Editing a minibinder against 8-oxo-dGTP diphosphatase

The target, 8-oxo-dGTP diphosphatase: MARWEPVQTERASESEQTERRDPKVVVGAAIIADGRVLACARSAPPEVAGMWEFPGGKVEPGESETAALVRECAEELAVRVEIGDRVGRNVRMAHGRSVLKVYAARLLHGDRPKALEHSALRWLSAAELDTVTWLPADAPIVAALRPLLLAD

The starting binder: PPPLPEPELLAAAERAIALFAELRKEIDSEEIRQRFMARIRRKVANASPGSRARVEQLLDELARQ

The predicted pose of the binder on its target:
Amino acid sequence: MARWEPVQTERASESEQTERRDPKVVVGAAIIADGRVLACARSAPPEVAGMWEFPGGKVEPGESETAALVRECAEELAVRVEIGDRVGRNVRMAHGRSVLKVYAARLLHGDRPKALEHSALRWLSAAELDTVTWLPADAPIVAALRPLLLAD
Amino acid sequence: PPPLPEPELLAAAERAIALFAELRKEIDSEEIRQRFMARIRRKVANASPGSRARVEQLLDELARQ
């Protein structure tokens, strides 16, 4: 009987396949006003509840990074923002499946953030940045942000 | 952590819907719109019937654009 040869074009295992794909982009907004940055406390999931982050989320298909940030700030905070320069470097998350990119932002038209998504909002000065527990991915961004808050 | 008082929650939801409607001029994705509407509905799910009805009216207007 002829030897059967299985189809060996098997795709890489799920973990190998995931490692080869471009990471999903997550954007965050460092909203700065009067020398302070807006920090937002996570409400979920339980593992990160009470830890703090920059507001934002995943970039959706057909959406630029800037458009995603403006949309996420509207959804999470009910504010209009203007997006500025990057803060810090890209931060890999989720075992390399995602990358965080944080942009400086400013509020437009006197808009005041409301906590539609988060459990708490705080305006933090440079001296206050270490008074909250940041999500691990945000820590390098916070380090990069501190001198920006001090430069008045 | 204190939740938003209901009048403030309603005002914030109305503001978010208005801002999203402006963004739709540049982004026309049914999937993004549906996720936004679902998120807003979740945020007001425990509000009074009057506040929920007001939000549904605004979401219906958004969907017709």

Every structure and every effect on binding here is a computed estimate, and none has been measured.

What is the verdict on threonine in place of the binder's Ile32? Prediction: unfavourable, with weaker binding than the starting design, which remains the template, the best design so far. Ile32, in the second helix, rests against target Glu60 and Glu63. With threonine the binder has no reliable placement, perhaps because a smaller, polar side chain covers those glutamates' carbon stems less well.

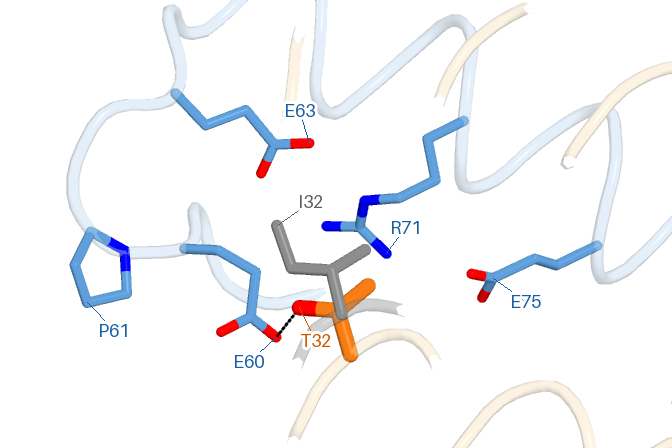
Threonine replacing Ile32 near target Glu60 and Glu63, with the old side chain gray, the new one orange and target residues blue. Each close-up shows one of several predicted models, with close polar atoms joined by dashes; the text follows the consensus of the predictions, so the two can differ.

What happens to binding with glutamate in place of Ala16, tryptophan in place of Phe20 and glutamate in place of Leu23? Prediction: it falls sharply. In the template's first helix, Ala16 meets target Ala78, Phe20 meets target Arg71, and Leu23 meets target Val70 and Arg71. Added charge and bulk probably disrupt this nonpolar face, but the candidate's position is uncertain and no single edit can be blamed.

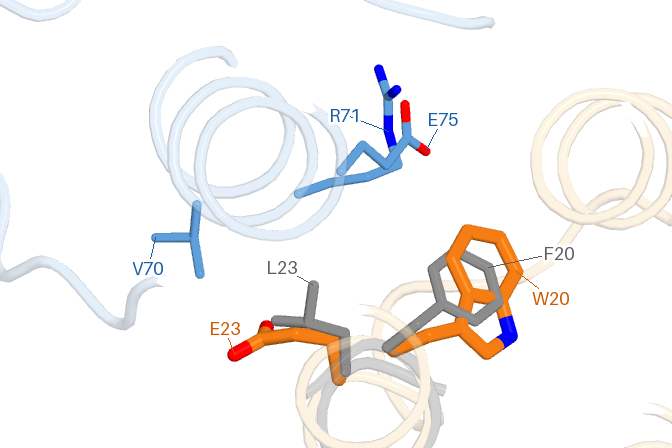
Glutamate at 23 and tryptophan at 20, overlaid on the template's pose near target Val70, Arg71 and Glu75.

Do glutamate in place of Leu19 and glutamine in place of Arg35 give better affinity than the template has? Prediction: no, far poorer affinity. Leu19 nestles among target Ala74, Ala78, Val79 and Arg80, while Arg35 forms a salt bridge with target Glu60. No dependable binding arrangement emerges. Burying a carboxylate is generally costly, and neutral glutamine cannot keep a salt bridge, so either edit could hurt.

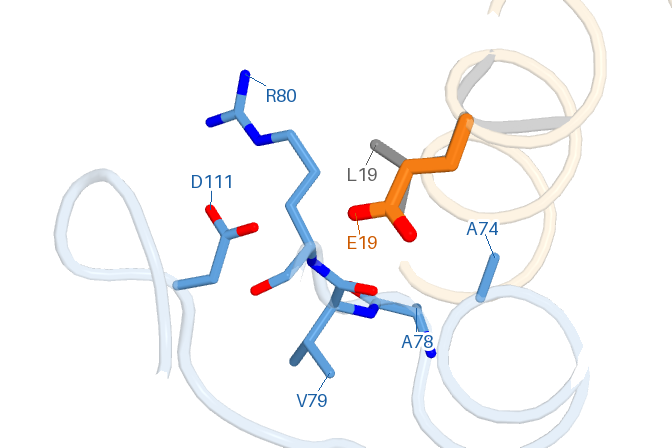
Glutamate at 19, overlaid on the template's pose among target Ala74, Ala78, Val79 and Arg80.

Are glutamate in place of Leu4 and phenylalanine in place of Arg35 bad news for binding? Prediction: yes, binding weakens. Leu4, in the opening loop, only grazes target Lys114 and Ala115. Losing the charge that pairs Arg35 with target Glu60 seems the likelier cause, though the new contacts cannot be trusted.

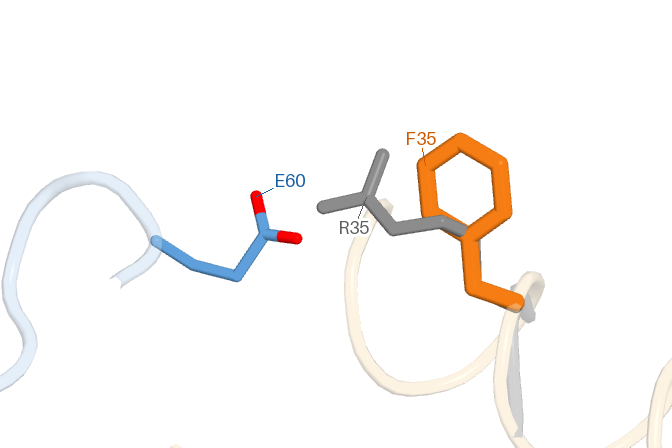
Phenylalanine at 35, overlaid on the template's pose beside target Glu60.

Should tyrosine in place of Leu4 and leucine in place of Ala12 strengthen or weaken binding? Prediction: they weaken it greatly. Leu4 is peripheral, but Ala12 lies directly against target Lys114 and Leu116. The candidate finds no convincing fit, possibly because leucine needs more room than this spot offers.

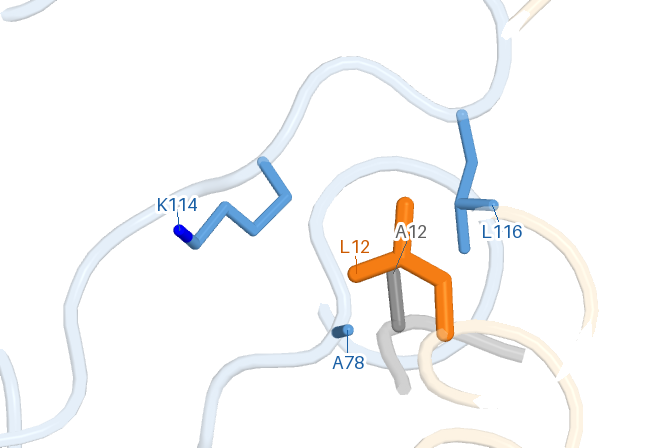
Leucine at 12 near target Ala78, Lys114 and Leu116.

Suppose we put alanine in place of Leu23, proline in place of Glu30 and arginine in place of Lys43. Is that an upgrade? Prediction: yes, an upgrade, and this candidate becomes the template. Like lysine, Arg43 touches target Leu116, hydrogen-bonds to its backbone and pairs with target Glu117, but it also lies snugly against that glutamate. Ala23 gives up most of leucine's contact, while binder Ile27 gains target Ala67 and binder Pro1 leaves target Ser119. Pro30 makes no lasting contact, though it may steady the start of the second helix. The edits share the credit.

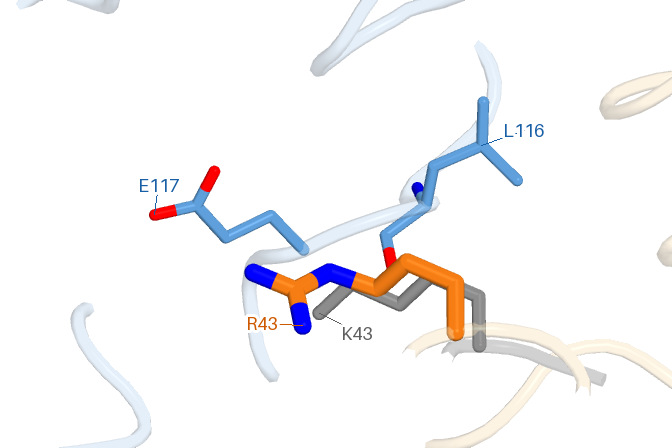
Arginine at 43 beside target Leu116 and Glu117.

What is the verdict on alanine in place of Glu8, glutamate in place of Leu9 and threonine in place of Ile32? Prediction: very unfavourable, with much weaker binding. In this template, first-helix residues Glu8 and Leu9 only brush target Lys114 and Leu116, respectively. The candidate's placement is unresolved. Threonine has already lowered predicted binding alone, so it plausibly contributes again.

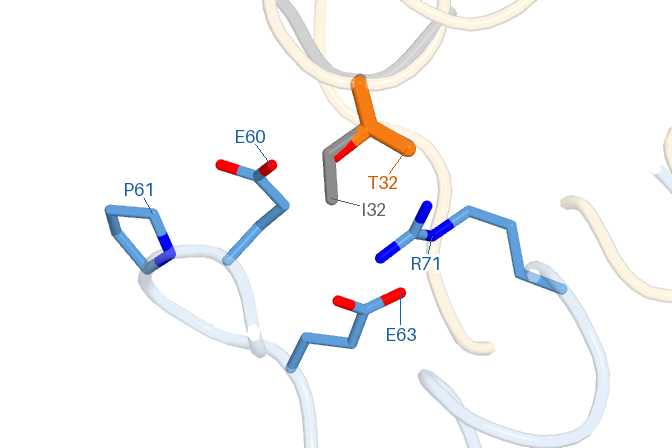
Threonine at 32, overlaid on the template's pose near target Glu60, Glu63 and Arg71.

What happens to binding with glutamate in place of Arg15 and lysine in place of Phe20? Prediction: it drops steeply. Arg15 leans on target Ala78 and forms a salt bridge with target Asp111, and Phe20 lies against target Arg71. The new geometry is unreliable, but each edit would bring like charges together, negative beside the aspartate and positive beside the arginine.

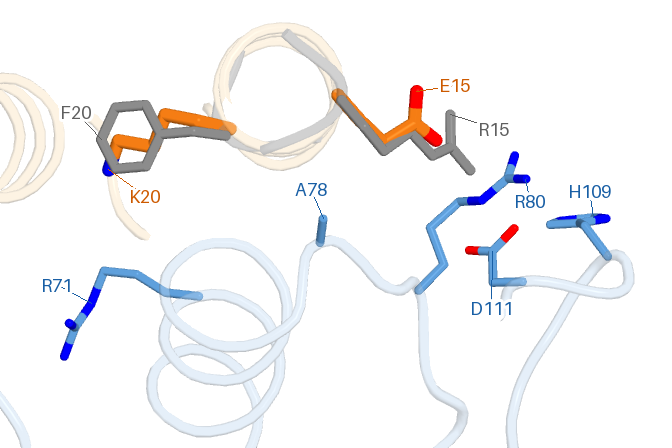
Glutamate at 15 and lysine at 20 near target Arg71, Ala78 and Asp111.

Do phenylalanine in place of Ile27 and glutamine in place of Glu31 give better affinity than the template has? Prediction: yes, better affinity, and both carry forward. In the loop between the first two helices, Ile27 touches target Glu63 and Ala67, whereas Phe27 covers target Gly62 and Glu63. A flat ring may suit the backbone that glycine leaves exposed. Binder Ile32 loses target Glu63, while binder Arg39 pairs with target Glu117 and moves clear of the like-charged target Arg71. Gln31 makes no stable contact, but removing a negative charge near an acidic surface could also help.

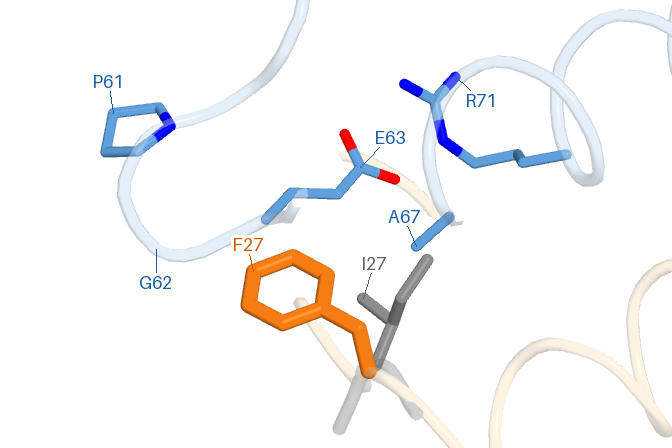
Phenylalanine at 27 near target Gly62, Glu63 and Ala67.

Are leucine in place of Ala47 and glutamate in place of the binder's Ala63 bad news for binding? Prediction: no, good news, and the template takes both. Neither position, one in a loop and one in the third helix, holds on to the target before or after. Binder Glu26 gains target Ala67 and binder Ala12 loses target Leu116, but the contacts do not explain the improvement.

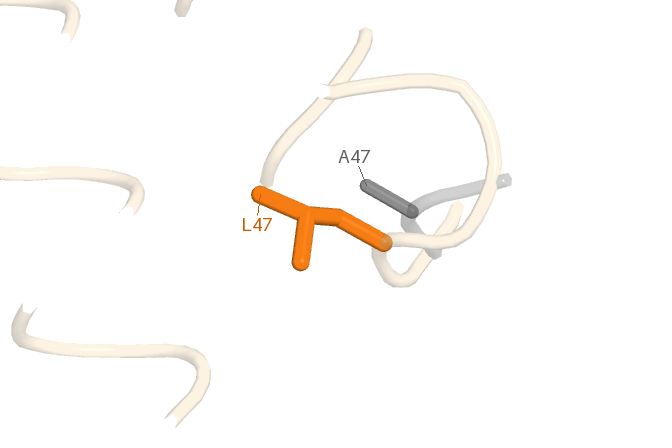
Leucine at 47, with no target residue close enough to draw.

Should phenylalanine in place of Ala12 and glutamate in place of Arg35 strengthen or weaken binding? Prediction: they weaken it greatly, leaving no trustworthy placement. A large ring probably crowds the spot where Ala12 meets target Lys114, and glutamate would turn the attraction between Arg35 and target Glu60 into repulsion.

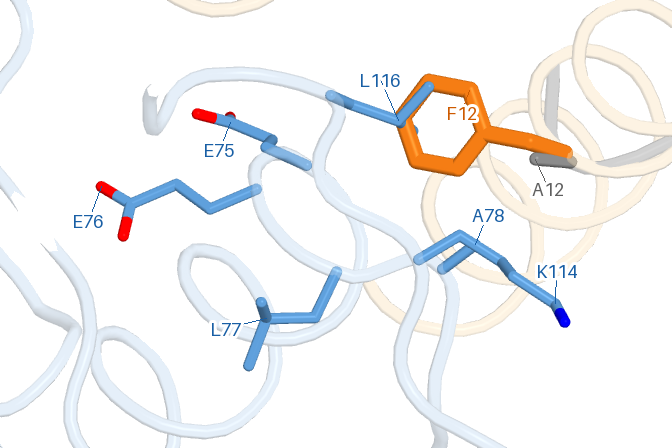
Phenylalanine at 12, overlaid on the template's pose near target Ala78, Lys114 and Leu116.

Suppose we put aspartate in place of Ile32 and lysine in place of Arg35. Is that an upgrade? Prediction: no, a large downgrade. Ile32 now rests against target Glu60 and Arg71. Asp32 forms a salt bridge with that arginine but sits close to the like charges of target Glu60 and Glu75. Lys35, although positive, loses the bridge to target Glu60, so arginine's reach and broad hydrogen-bonding tip may matter. Binder Glu8 and Glu26 also lose contacts, and a new hydrogen bond from binder Arg15 to the backbone of target Ala78 apparently cannot compensate.

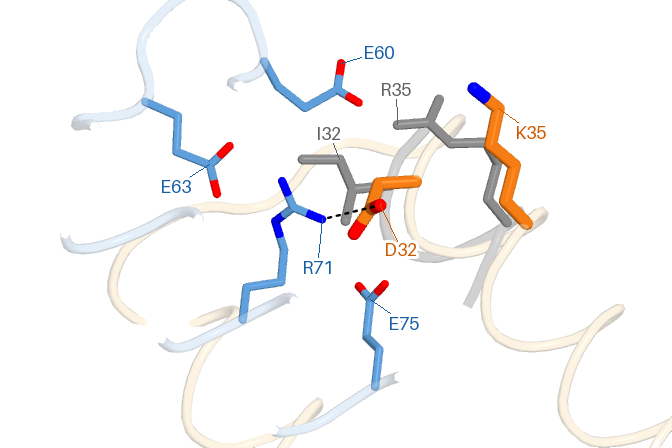
Aspartate at 32 and lysine at 35 near target Glu60, Arg71 and Glu75.

What is the verdict on tyrosine in place of Glu8 and histidine in place of Ile32? Prediction: very unfavourable, with much weaker binding. Glu8 forms a salt bridge with target Lys114 in this template, which tyrosine cannot do. Histidine's polar ring may also fit poorly between target Glu60 and Arg71. Both ideas are tentative, since the binder's position is in doubt.

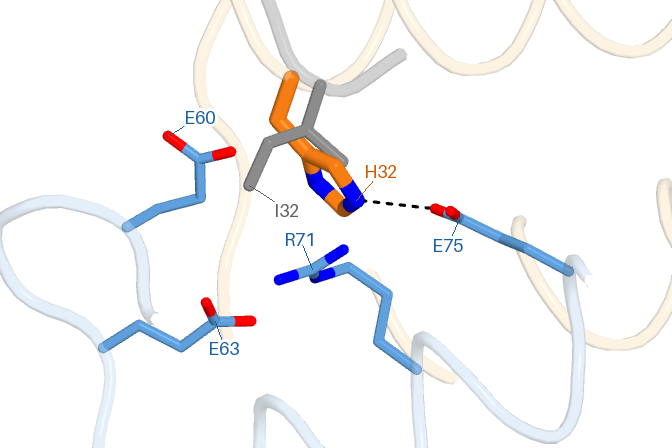
Histidine at 32 near target Glu60, Glu63, Arg71 and Glu75.

What happens to binding with isoleucine in place of Phe27 and methionine in place of Arg43? Prediction: it falls a long way. Phe27 by now spans target Glu60, Gly62 and Glu63, and isoleucine reaches only the last. Met43 still touches target Leu116 but cannot replace arginine's hydrogen bond to the backbone of target Ala115. Binder Glu8 also parts from target Lys114, and binder Ile32 from target Arg71, suggesting that the loosening spreads.

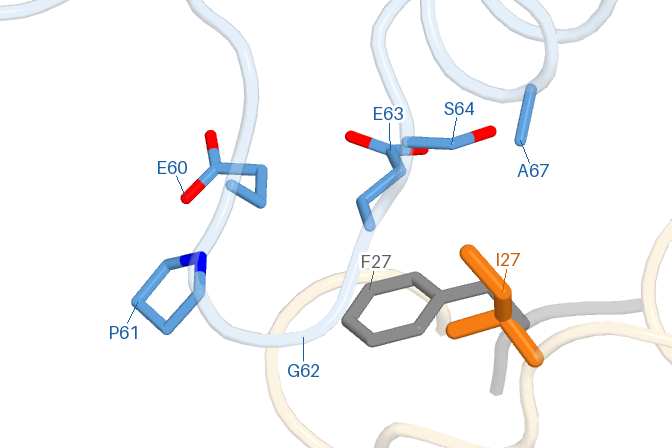
Isoleucine at 27 near target Glu60, Gly62 and Glu63.

Do histidine in place of Arg15, arginine in place of Phe27 and histidine in place of Phe36 give better affinity than the template has? Prediction: no, far poorer affinity, with no clear binding arrangement. Short, mostly neutral histidine is unlikely to keep the bridge from Arg15 to target Asp111. The other edits remove the ring covering target Gly62 and make the second-helix ring against target Glu75 more polar. Any of these could contribute.

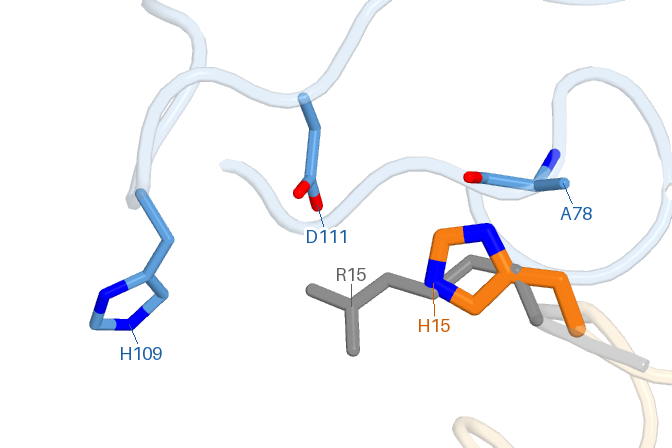
Histidine at 15 near target Ala78, His109 and Asp111.

Is leucine in place of Phe27 bad news for binding? Prediction: yes, binding is much weaker. Leucine keeps target Gly62 and Glu63 but loses target Glu60. Binder Glu26 slips off target Ala67, although binder Arg39 gains a bridge to target Glu72. This edit stands alone, so it suggests that the ring's breadth matters beyond simply being nonpolar.

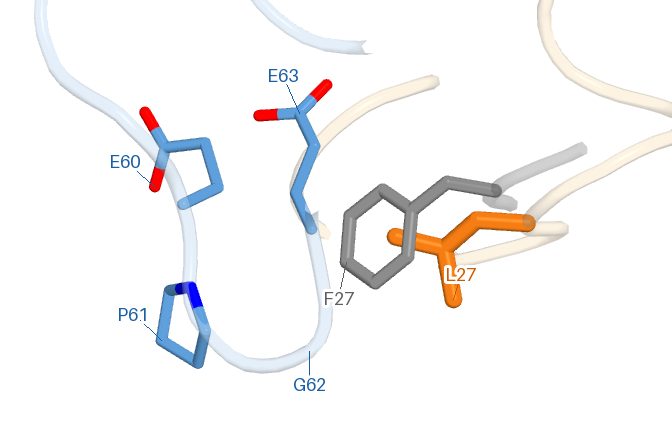
Leucine at 27 near target Glu60, Gly62 and Glu63.

Should leucine in place of Glu8 and aspartate in place of Glu26 strengthen or weaken binding? Prediction: they weaken it greatly. Leu8 gives up the salt bridge to target Lys114, and the shorter Asp26, at the end of the first helix, no longer reaches target Ala67. Binder Phe20 loses target Glu75 and binder Ala23 loses target Arg71. These losses seem to outweigh regained contacts from binder Ala12 to target Leu116 and binder Arg39 to target Glu72.

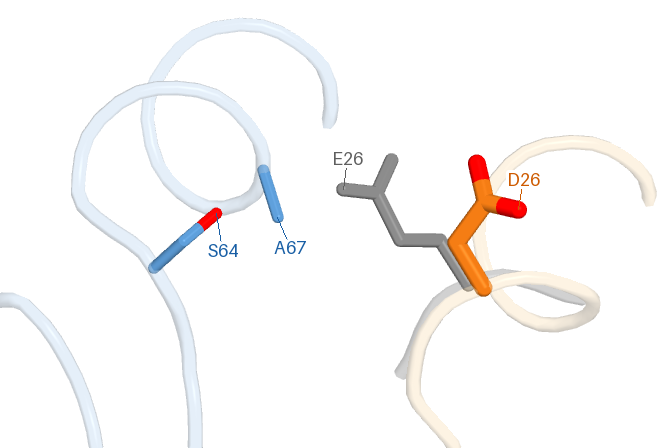
Aspartate at 26 near target Ser64 and Ala67.

Suppose we put leucine in place of Ile32. Is that an upgrade? Prediction: yes, an upgrade, and it becomes the template. Leucine touches target Glu60 and Arg71 just as isoleucine does, and binder Glu26 loses target Ala67. Binder Arg35, however, adds salt bridges to target Glu72 and Glu75, at the price of approaching target Arg71. Leucine's different branching may let that arginine settle among the acids.

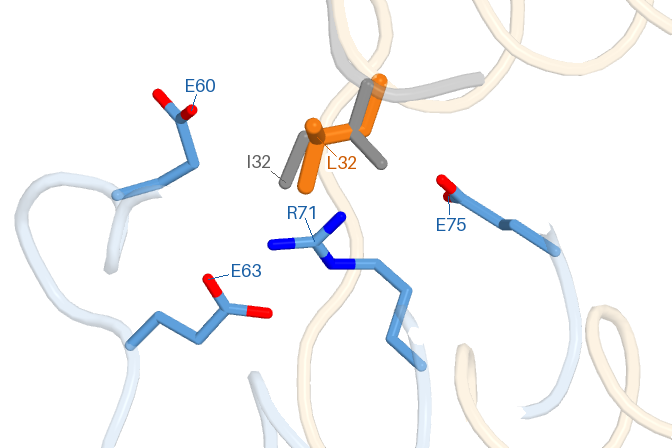
Leucine at 32 near target Glu60, Arg71 and Glu75.

This candidate is the best overall, with a confidently modelled interface and far better predicted binding than the start. It carries Ala23, Phe27, Pro30, Gln31, Leu32, Arg43, Leu47 and Glu63.

The final binder: PPPLPEPELLAAAERAIALFAEARKEFDSPQLRQRFMARIRRRVANLSPGSRARVEQLLDELERQ

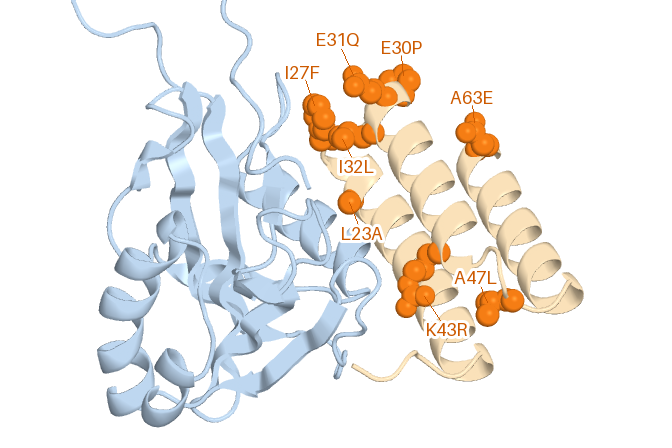
The final complex, with the target pale blue, the binder pale orange and side chains that differ from the start as orange spheres.

The predictions favor a first helix with a nonpolar face and well-placed charges. Binder Leu19 sits among target Ala74, Ala78, Val79 and Arg80, Phe20 lies against target Arg71 and Glu75, and alanines occupy binder positions 12, 16 and 23. Binder Glu8 pairs with target Lys114, and binder Arg15 with target Asp111. This evidence comes from combined edits, so individual requirements are less certain.

The clearest predicted preferences are phenylalanine at binder position 27, covering the target's loop from Glu60 to Glu63, and leucine at binder position 32, against target Glu60 and Arg71. The second helix also offers Phe36 to target Glu75, Arg35 and Arg39 to the target's glutamates at 60, 72, 75 and 117, and Arg43 to the backbone of target Ala115 and Leu116.

On the binder, the predictions argue against bulk at 12, charge at 16, 19 or 20, smaller nonpolar side chains at 27, polar ones at 32, and giving up Glu8 or the arginines at 15, 35 and 43.